# Rebuilding a Minibinder Against Rof, One Question at a Time

The target is Rof, a transcriptional antiterminator from Gammaproteobacteria incertae sedis.

Target sequence: MSDDYTPIDCGLYSRFEVAIMHRCRLRLSWSDVTGTAHIDTVMPLDLETREGSEYLIAESSLGDAIRLRLDLITSFDPVDECIE

Starting binder, the first incumbent: DREFRRALLIFRRFAEMVRRRAATMLRPHREFLLGLLRALYEALGEPFSEETAERYFREGGLDRAERNFSEAQRRRFLAKFRSNPFLHRLAFR

Computed backbone of the complex, before any changes:
Amino acid sequence: MSDDYTPIDCGLYSRFEVAIMHRCRLRLSWSDVTGTAHIDTVMPLDLETREGSEYLIAESSLGDAIRLRLDLITSFDPVDECIE
Amino acid sequence: DREFRRALLIFRRFAEMVRRRAATMLRPHREFLLGLLRALYEALGEPFSEETAERYFREGGLDRAERNFSEAQRRRFLAKFRSNPFLHRLAFR
Repeated sequence: MSDDYTPIDCGLYSRFEVAIMHRCRLRLSWSDVTGTAHIDTVMPLDLETREGSEYLIAESSLGDAIRLRLDLITSFDPVDECIE
Repeated sequence: DREFRRALLIFRRFAEMVRRRAATMLRPHREFLLGLLRALYEALGEPFSEETAERYFREGGLDRAERNFSEAQRRRFLAKFRSNPFLHRLAFR
């Protein structure tokens, strides 16, 4: 089964840019490629485009580097006490 | 005056992030973000060209802007931050 990437809305893309610039932790929910739902509070680090797909590069609450395809993120909420 | 300096600093950082990623961004996102940058450059009366955007970003076109802005330019610039949802979140969240 082909799992083609669908570009997200430009407004949403820009919100990730804002969070990265301000080093603002995000409570994210996403579905992995098997359909399993995940929730974590992450530090967003960068955005990456590779082979037509867009990814959020983040550090998980456990300190692991994670790479999330943007169209699989189902919600995000900035955490209070974002500084700068 | 303090508000203008903050907005200008944030604008410079935003422009740098876009410049860093412009070559690999998908076209809709690139065009959207360059449109925002163009509006901000225009509010300041600074030259900006889509045709030469890569060269302009590389050469640091904002460096001279800080010292020569009139009160009218400052007001127009800040008005963009207040009226545009993404710029407002960028500066004030």

Every structure and every verdict on binding here is computed by a model that scores the interface; nothing was measured in a lab.

## Step 1: R21F + R89K + L90G

In the incumbent, binder R21 on helix 1 forms salt bridges with target E17 and D46, hydrogen-bonds to the backbone of L47 and rests against that residue. On helix 6, R89 sits near the like-charged R15, while L90 touches V18 and M21 and its backbone hydrogen-bonds to H22. Is R21F + R89K + L90G an upgrade?

No, a large downgrade, by prediction. The incumbent stays. The model finds no placement it trusts, so no new contacts can be read. Phenylalanine cannot pair with two acids and glycine has no side chain to offer V18, which may both matter, but the three mutations cannot be separated.

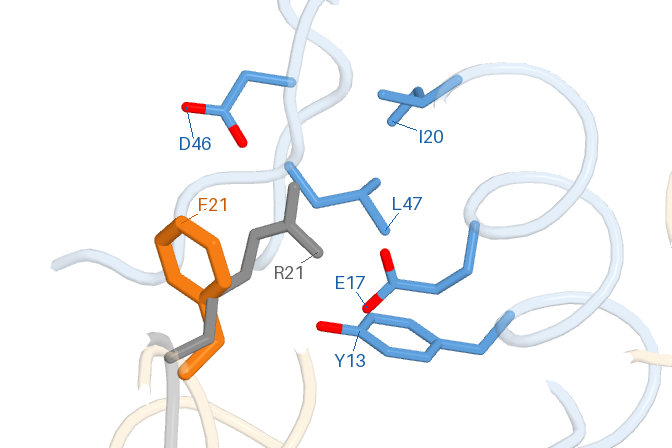
R21F near target residues Y13, E17, I20, D46 and L47, with the old side chain gray, the new one orange and the target's residues blue. Here and below, any dashes link polar atoms that lie close in one sampled model; the text counts only contacts that most of the models share.

## Step 2: R20L + R21M + F86S

Binder R20 makes a salt bridge with target D46, next door to R21 and its pairings with E17 and D46. F86, on helix 6, lies against S14. Is R20L + R21M + F86S a gain-of-affinity combination?

No, it is predicted to reduce affinity severely, and the incumbent stays. Again the modelled pose is too uncertain to read. Two positive charges facing acidic residues are gone, a plausible cause, though the loss of F86's aromatic ring could contribute.

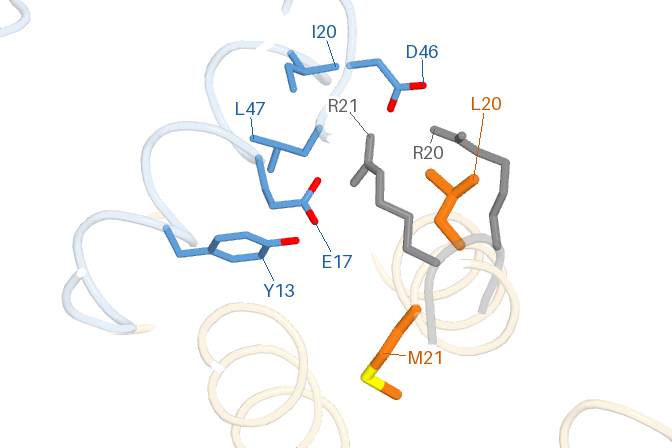
R20L and R21M near target residues Y13, E17, I20, D46 and L47.

## Step 3: M17D

Binder M17, midway along helix 1, lies against the target's own residue 17, a glutamate. I'd be very thankful if you could tell me whether the M17D variant loses or gains affinity relative to the incumbent.

It loses affinity, and a great deal of it, in the model's estimate. The incumbent stays. No reliable pose emerges. The probable reason is charge: aspartate brings a negative side chain up to target E17, which is also negative, where methionine was neutral.

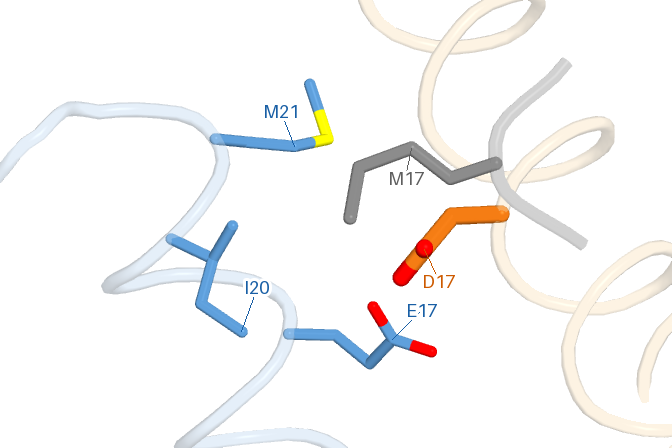
M17D near target residues E17, I20 and M21.

## Step 4: R93F

R93 is the binder's last residue, in a loop, where it touches target H22 and C82. Is R93F an upgrade?

No, a steep downgrade, according to the prediction, so the incumbent stays. The model does not commit to a binding arrangement. The mutation removes a positive charge and adds an aromatic ring, but the known contacts do not show why that should cost so much.

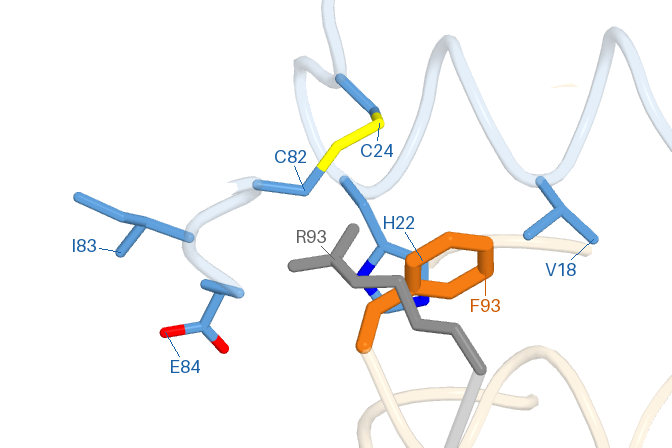
R93F near target residues V18, H22, C24, C82, I83 and E84.

## Step 5: M25L + L33F + R89L

Two of these binder residues only graze the target: M25, in a loop, near Y13, E17 and T49, and L33, on helix 2, near Y13, S14 and E17. R89 sits close to target R15, positive beside positive. Is M25L + L33F + R89L a gain-of-affinity set?

No, affinity is predicted to drop heavily. The incumbent stays. With no dependable pose, the contacts explain little. Removing the like charge at 89 does not rescue the set, and which mutation does the harm is unknown.

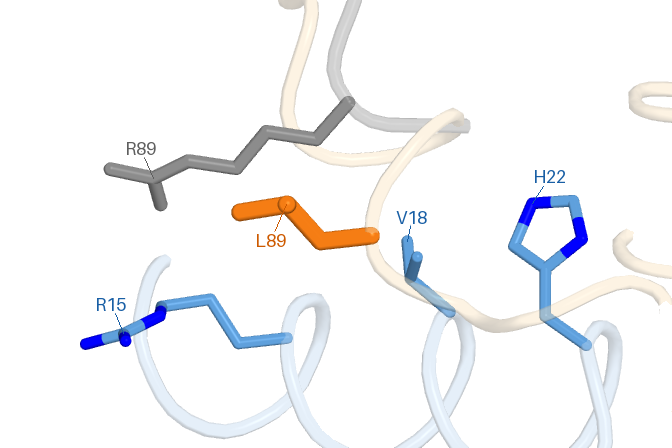
R89L near target residues R15, V18 and H22.

## Step 6: M17Y

Back to binder M17 and its contact with target E17, this time with a large, polar aromatic replacement. Does the M17Y variant lose or gain affinity relative to the incumbent? I'd be very thankful to know.

It loses affinity, the model predicts, though less drastically than M17D. The incumbent stays. Y17 gains a hydrogen bond to target E17 and reaches M21. Elsewhere, however, binder R13 loses its hydrogen bond to the backbone of M21, and R21 loses its salt bridge with E17. The bulkier ring probably disturbs these neighbors, costing more than it brings.

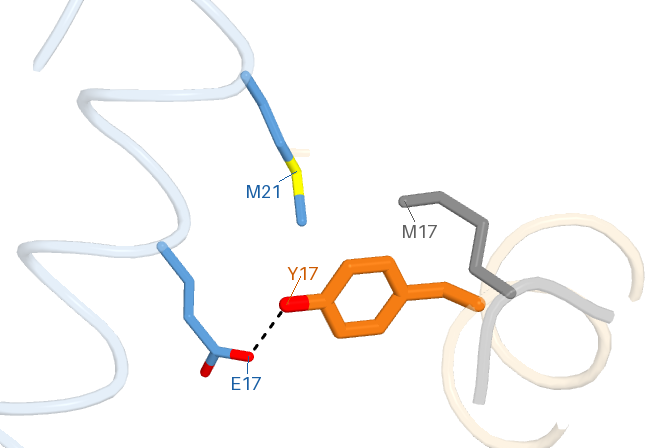
M17Y near target residues E17 and M21, with the old binder laid onto the new pose.

## Step 7: L26F + F32A + R93Q

L26, in the loop after helix 1, touches target Y5, P7, T49, G52 and E54. F32, on helix 2, touches C10, and R93 touches H22 and C82. Is L26F + F32A + R93Q an upgrade?

No, a severe downgrade in the model's view, and the incumbent stays. No pose is firm enough to interpret. F32A shrinks an aromatic side chain to a methyl group, which may leave C10 uncovered, but the other two mutations could be equally to blame.

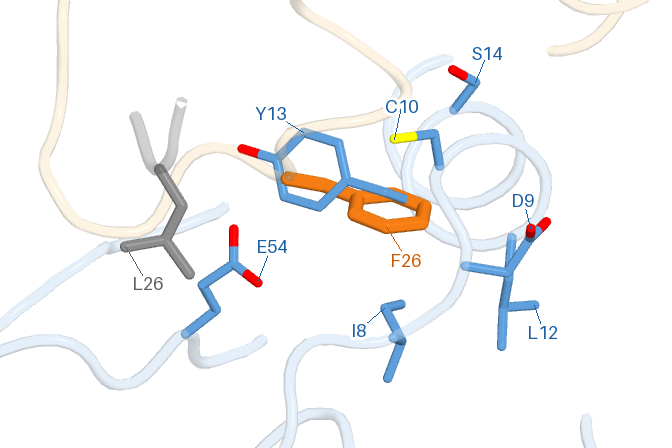
L26F near target residues I8, D9, C10, L12, Y13, S14 and E54.

## Step 8: L90F

Binder L90 touches target V18 and M21, and its backbone hydrogen-bonds to H22. Is L90F a gain-of-affinity substitution?

No, it is expected to reduce affinity by a wide margin. The incumbent stays. Here the pose can be read: F90 keeps V18 but loses M21 and the backbone bond to H22. R13 also lets go of M21, and R20 loses its salt bridge with D46. New contacts from R21 to E17 and from T24's backbone to T49 do not compensate. Phenylalanine is likely too large for this spot.

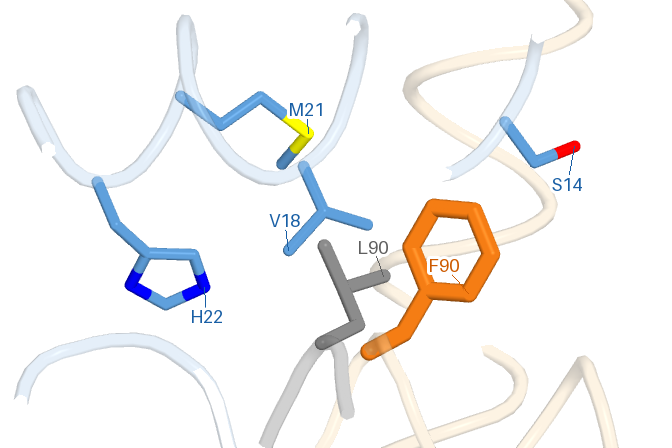
L90F near target residues S14, V18, M21 and H22.

## Step 9: H29P

On helix 2, binder H29 touches target I8, C10 and Y13 and hydrogen-bonds to E54. I'd be glad to learn whether the H29P variant loses or gains affinity relative to the incumbent.

It loses affinity, with a large predicted drop, and the incumbent stays. The pose is left unresolved. Proline's side chain cannot form a hydrogen bond, so the link to E54 has no replacement, which probably accounts for part of the loss.

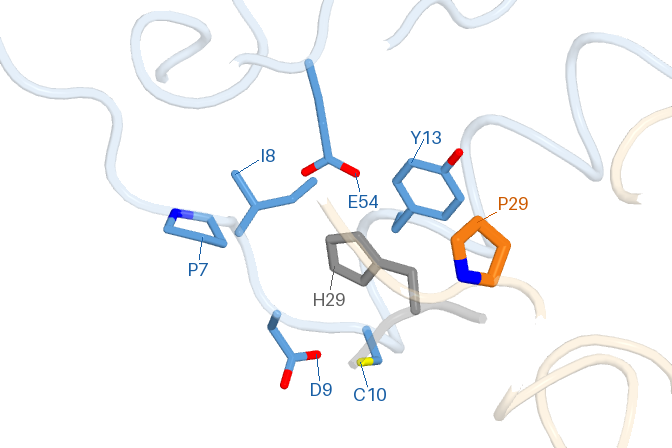
H29P near target residues P7, I8, D9, C10, Y13 and E54.

## Step 10: L26S + P28Y + R89E

L26 covers target Y5, P7, T49, G52 and E54. P28, at the start of helix 2, comes only marginally near C10, and R89 neighbors R15. Is L26S + P28Y + R89E an upgrade?

No, a major downgrade, as predicted, and the incumbent stays. The model offers no clear pose. R89E puts a negative charge near positive R15, which looks attractive on paper, yet the set still fails. Trading greasy leucine for small, polar serine may be the weak point, though this step cannot isolate it.

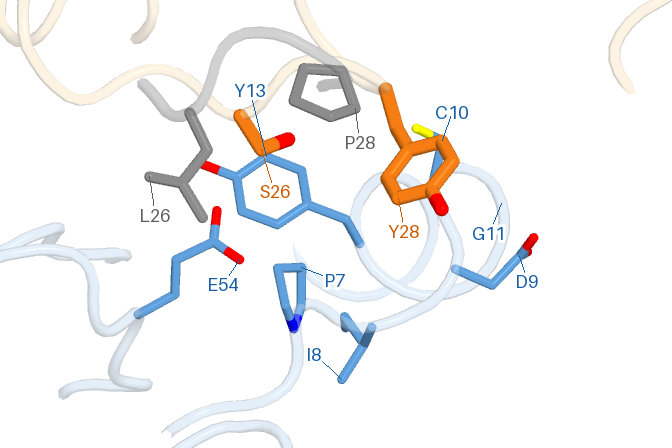
L26S and P28Y near target residues P7, I8, D9, C10, G11, Y13 and E54.

## Step 11: I10Y

Binder I10, early in helix 1, has only a fleeting contact with target M21. Is I10Y a gain-of-affinity substitution?

Yes, affinity is predicted to improve. I10Y is carried forward, and the design bearing it becomes the incumbent. Y10 now lies against target H22. A larger aromatic side chain beside the histidine's ring probably makes fuller contact than isoleucine did.

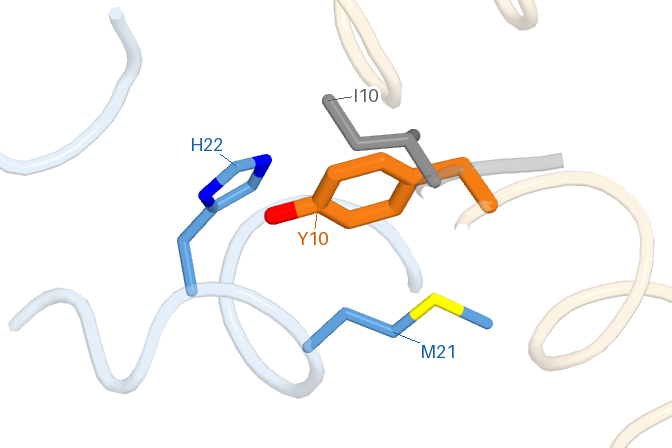
I10Y near target residues M21 and H22.

## Step 12: R27P + F32Y + Y56L

F32 touches target C10 from helix 2. R27, at the start of that helix, and Y56, on helix 3, have no lasting contact with the target. Does the R27P + F32Y + Y56L variant lose or gain affinity relative to the incumbent?

It gains affinity, by the model's reckoning. All three mutations are carried forward in a new incumbent. Y32 still touches C10, and positions 27 and 56 still touch nothing steadily, so the contacts do not explain the gain, nor can it be assigned to one mutation.

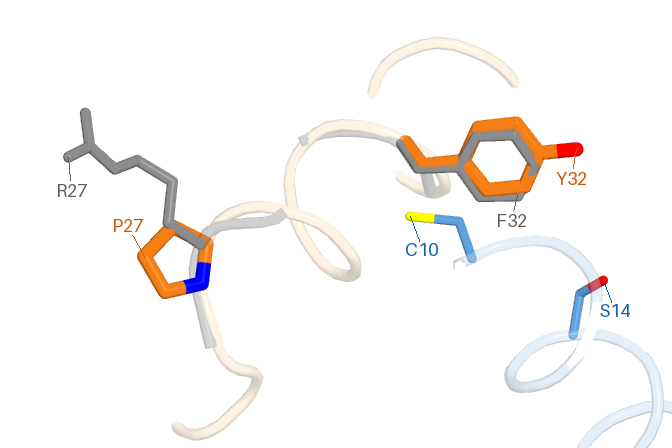
R27P and F32Y near target residues C10 and S14.

## Step 13: R6A + R20Y + L26F

R6, on helix 1, has no steady target contact. R20 holds its salt bridge with D46, and L26 its five contacts: Y5, P7, T49, G52 and E54. Is R6A + R20Y + L26F an upgrade?

No, a downgrade, the model predicts, and the incumbent stays. F26 keeps all five contacts, but Y20 offers D46 only a hydrogen bond, and P28 and H29 lose touch with P7. Giving up a full charge at position 20 may hurt, though the mutations came together.

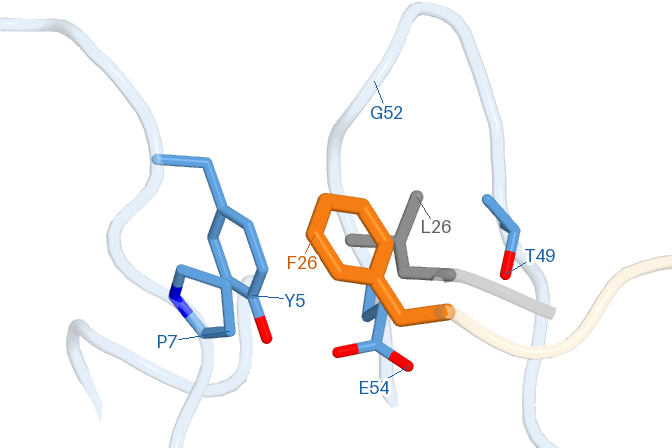
L26F near target residues Y5, P7, T49, G52 and E54.

## Step 14: T24Q

Near the end of helix 1, T24 hydrogen-bonds to target T49 through its own backbone. Is T24Q a gain-of-affinity substitution?

No, affinity is predicted to be about unchanged, and the incumbent stays. Q24 makes the same backbone hydrogen bond. Since the side chain is not what makes that contact, swapping it probably matters little.

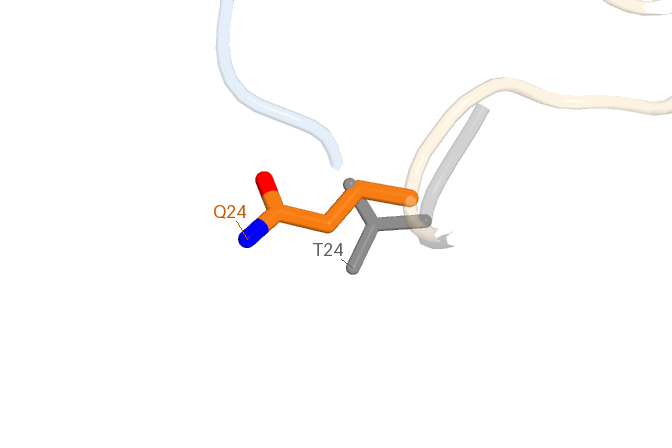
T24Q, with no target residue close enough to be drawn.

## Step 15: L26P

L26 returns, alone, with its contacts to Y5, P7, T49, G52 and E54. Please tell me whether the L26P variant loses or gains affinity relative to the incumbent.

It loses affinity, and the predicted loss is large. The incumbent stays. P26 keeps T49 and E54 but gives up Y5, P7 and G52. Proline's compact, rigid side chain likely fills this site less well than leucine's.

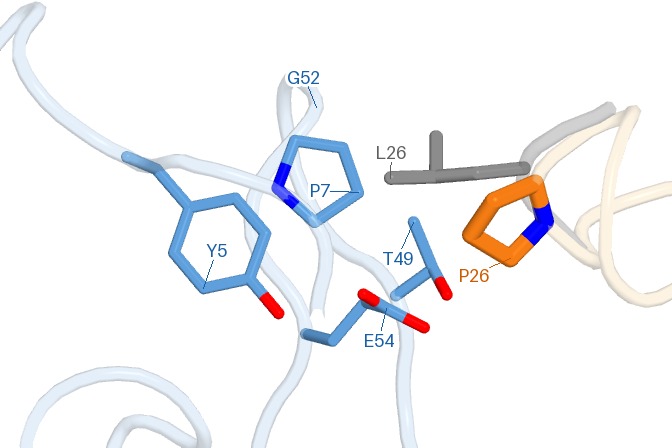
L26P near target residues Y5, P7, T49, G52 and E54.

## Step 16: M17P + M25L + F86W

In the present incumbent, binder M17 touches target E17 and M21, F86 touches S14 and V18, and M25 makes only slight contact with Y13, E17 and T49. Is M17P + M25L + F86W an upgrade?

No, a drastic downgrade, by the model's estimate, and the incumbent stays. The pose cannot be trusted. Proline commonly disrupts helices, and position 17 is inside one, so M17P is a reasonable suspect, but not a proven one.

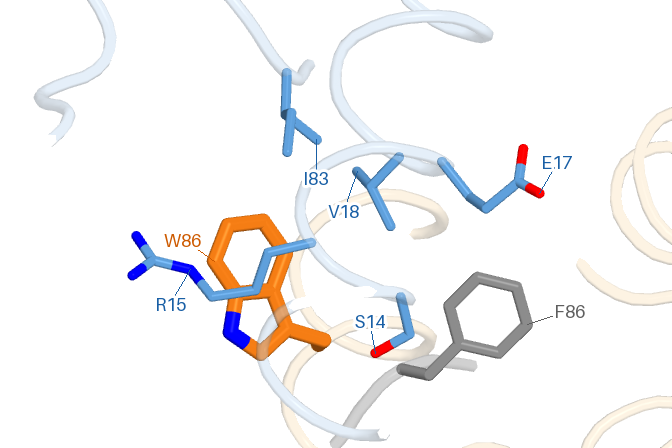
F86W near target residues S14, R15, E17, V18 and I83.

## Step 17: L26S

Now L26S stands by itself, replacing the leucine that meets Y5, P7, T49, G52 and E54. Is it a gain-of-affinity substitution?

No, it is predicted to reduce affinity greatly, so the incumbent stays. S26 gains hydrogen bonds to E54, through both backbone and side chain, but keeps only P7 among the other contacts. The new polar bonds apparently do not repay the lost greasy surface.

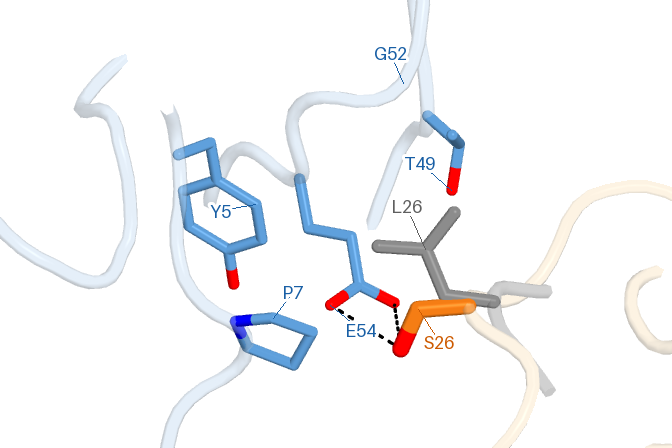
L26S near target residues Y5, P7, T49, G52 and E54.

## Step 18: Y10F + L26I + R93F

Y10 lies against target H22, L26 spans its usual five residues, and R93 now makes only light contact with I83 and E84. Does the Y10F + L26I + R93F variant lose or gain affinity relative to the incumbent?

It loses affinity, the prediction says, and the incumbent stays. F10 keeps H22, and F93 gains H22 and C82, but I26 holds only P7 and E54. T24's backbone bond to T49 and the contacts of P28 and H29 with P7 also vanish. Isoleucine's different shape may fit less well, but the blame is shared among three mutations.

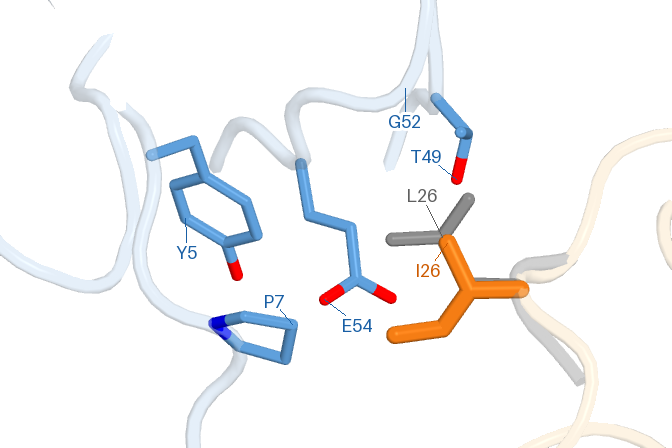
L26I near target residues Y5, P7, T49, G52 and E54.

## Step 19: R21G

R21 pairs with target E17 and D46 and touches L47. Is R21G an upgrade?

No, a very large downgrade, in the model's prediction, and the incumbent stays. G21 has no lasting contact with the target. Glycine carries neither charge nor side chain, so both salt bridges disappear, the likely reason for the fall.

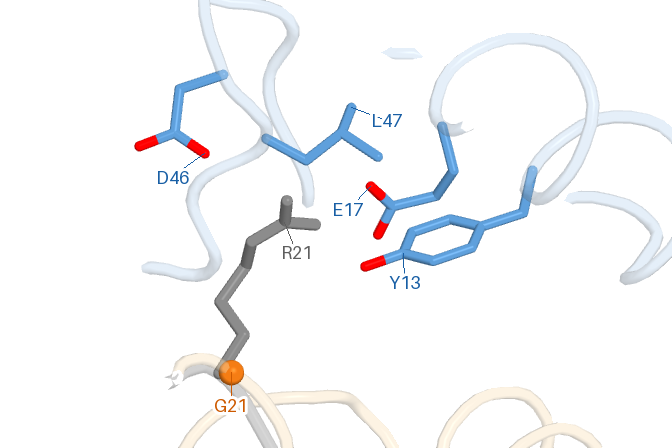
R21G near target residues Y13, E17, D46 and L47.

## The design left standing

The best design is the incumbent from step 12, carrying I10Y + R27P + F32Y + Y56L. It is predicted to bind far better than the starting design.

Final sequence: DREFRRALLYFRRFAEMVRRRAATMLPPHREYLLGLLRALYEALGEPFSEETAERLFREGGLDRAERNFSEAQRRRFLAKFRSNPFLHRLAFR

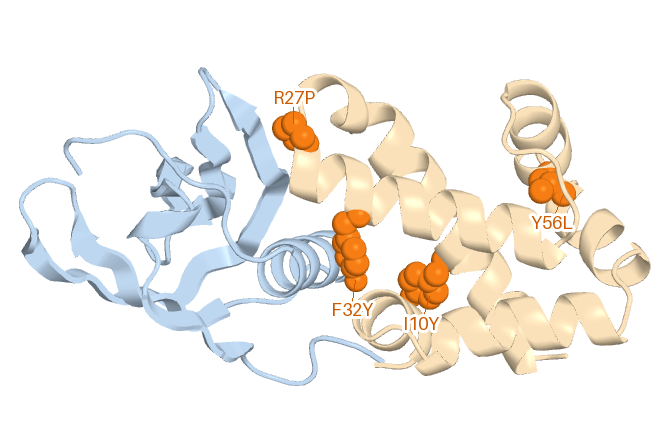
The whole final complex, with the target pale blue, the binder pale orange, and the side chains that differ from the start shown as orange spheres.

## What this target wants from a binder

The predictions favor positive charge facing target E17 and D46. Arginine at binder position 21 has the clearest support, since R21G alone is very costly; R20 probably helps, but was changed only in company.

At position 26 they favor leucine, spread over Y5, P7, T49, G52 and E54. Serine and proline each fail alone; phenylalanine and isoleucine appear only in losing combinations, so their own effects remain open.

Along helix 1, position 17 suits a neutral, flexible methionine: aspartate is much worse and tyrosine worse. An aromatic side chain at position 10 is favored beside H22. At position 24 the side chain seems to matter little.

On helix 2, H29 is worth keeping for its bond to E54, and an aromatic residue at 32 is compatible with C10. On helix 6, leucine at 90 is favored over bulkier phenylalanine. R93 is best left alone, though its contacts do not say why, and the evidence on F86 and R89 comes only from combinations.

What to avoid, then, is negative charge near E17, proline at 26 or 29, and trading greasy contact for a few polar bonds.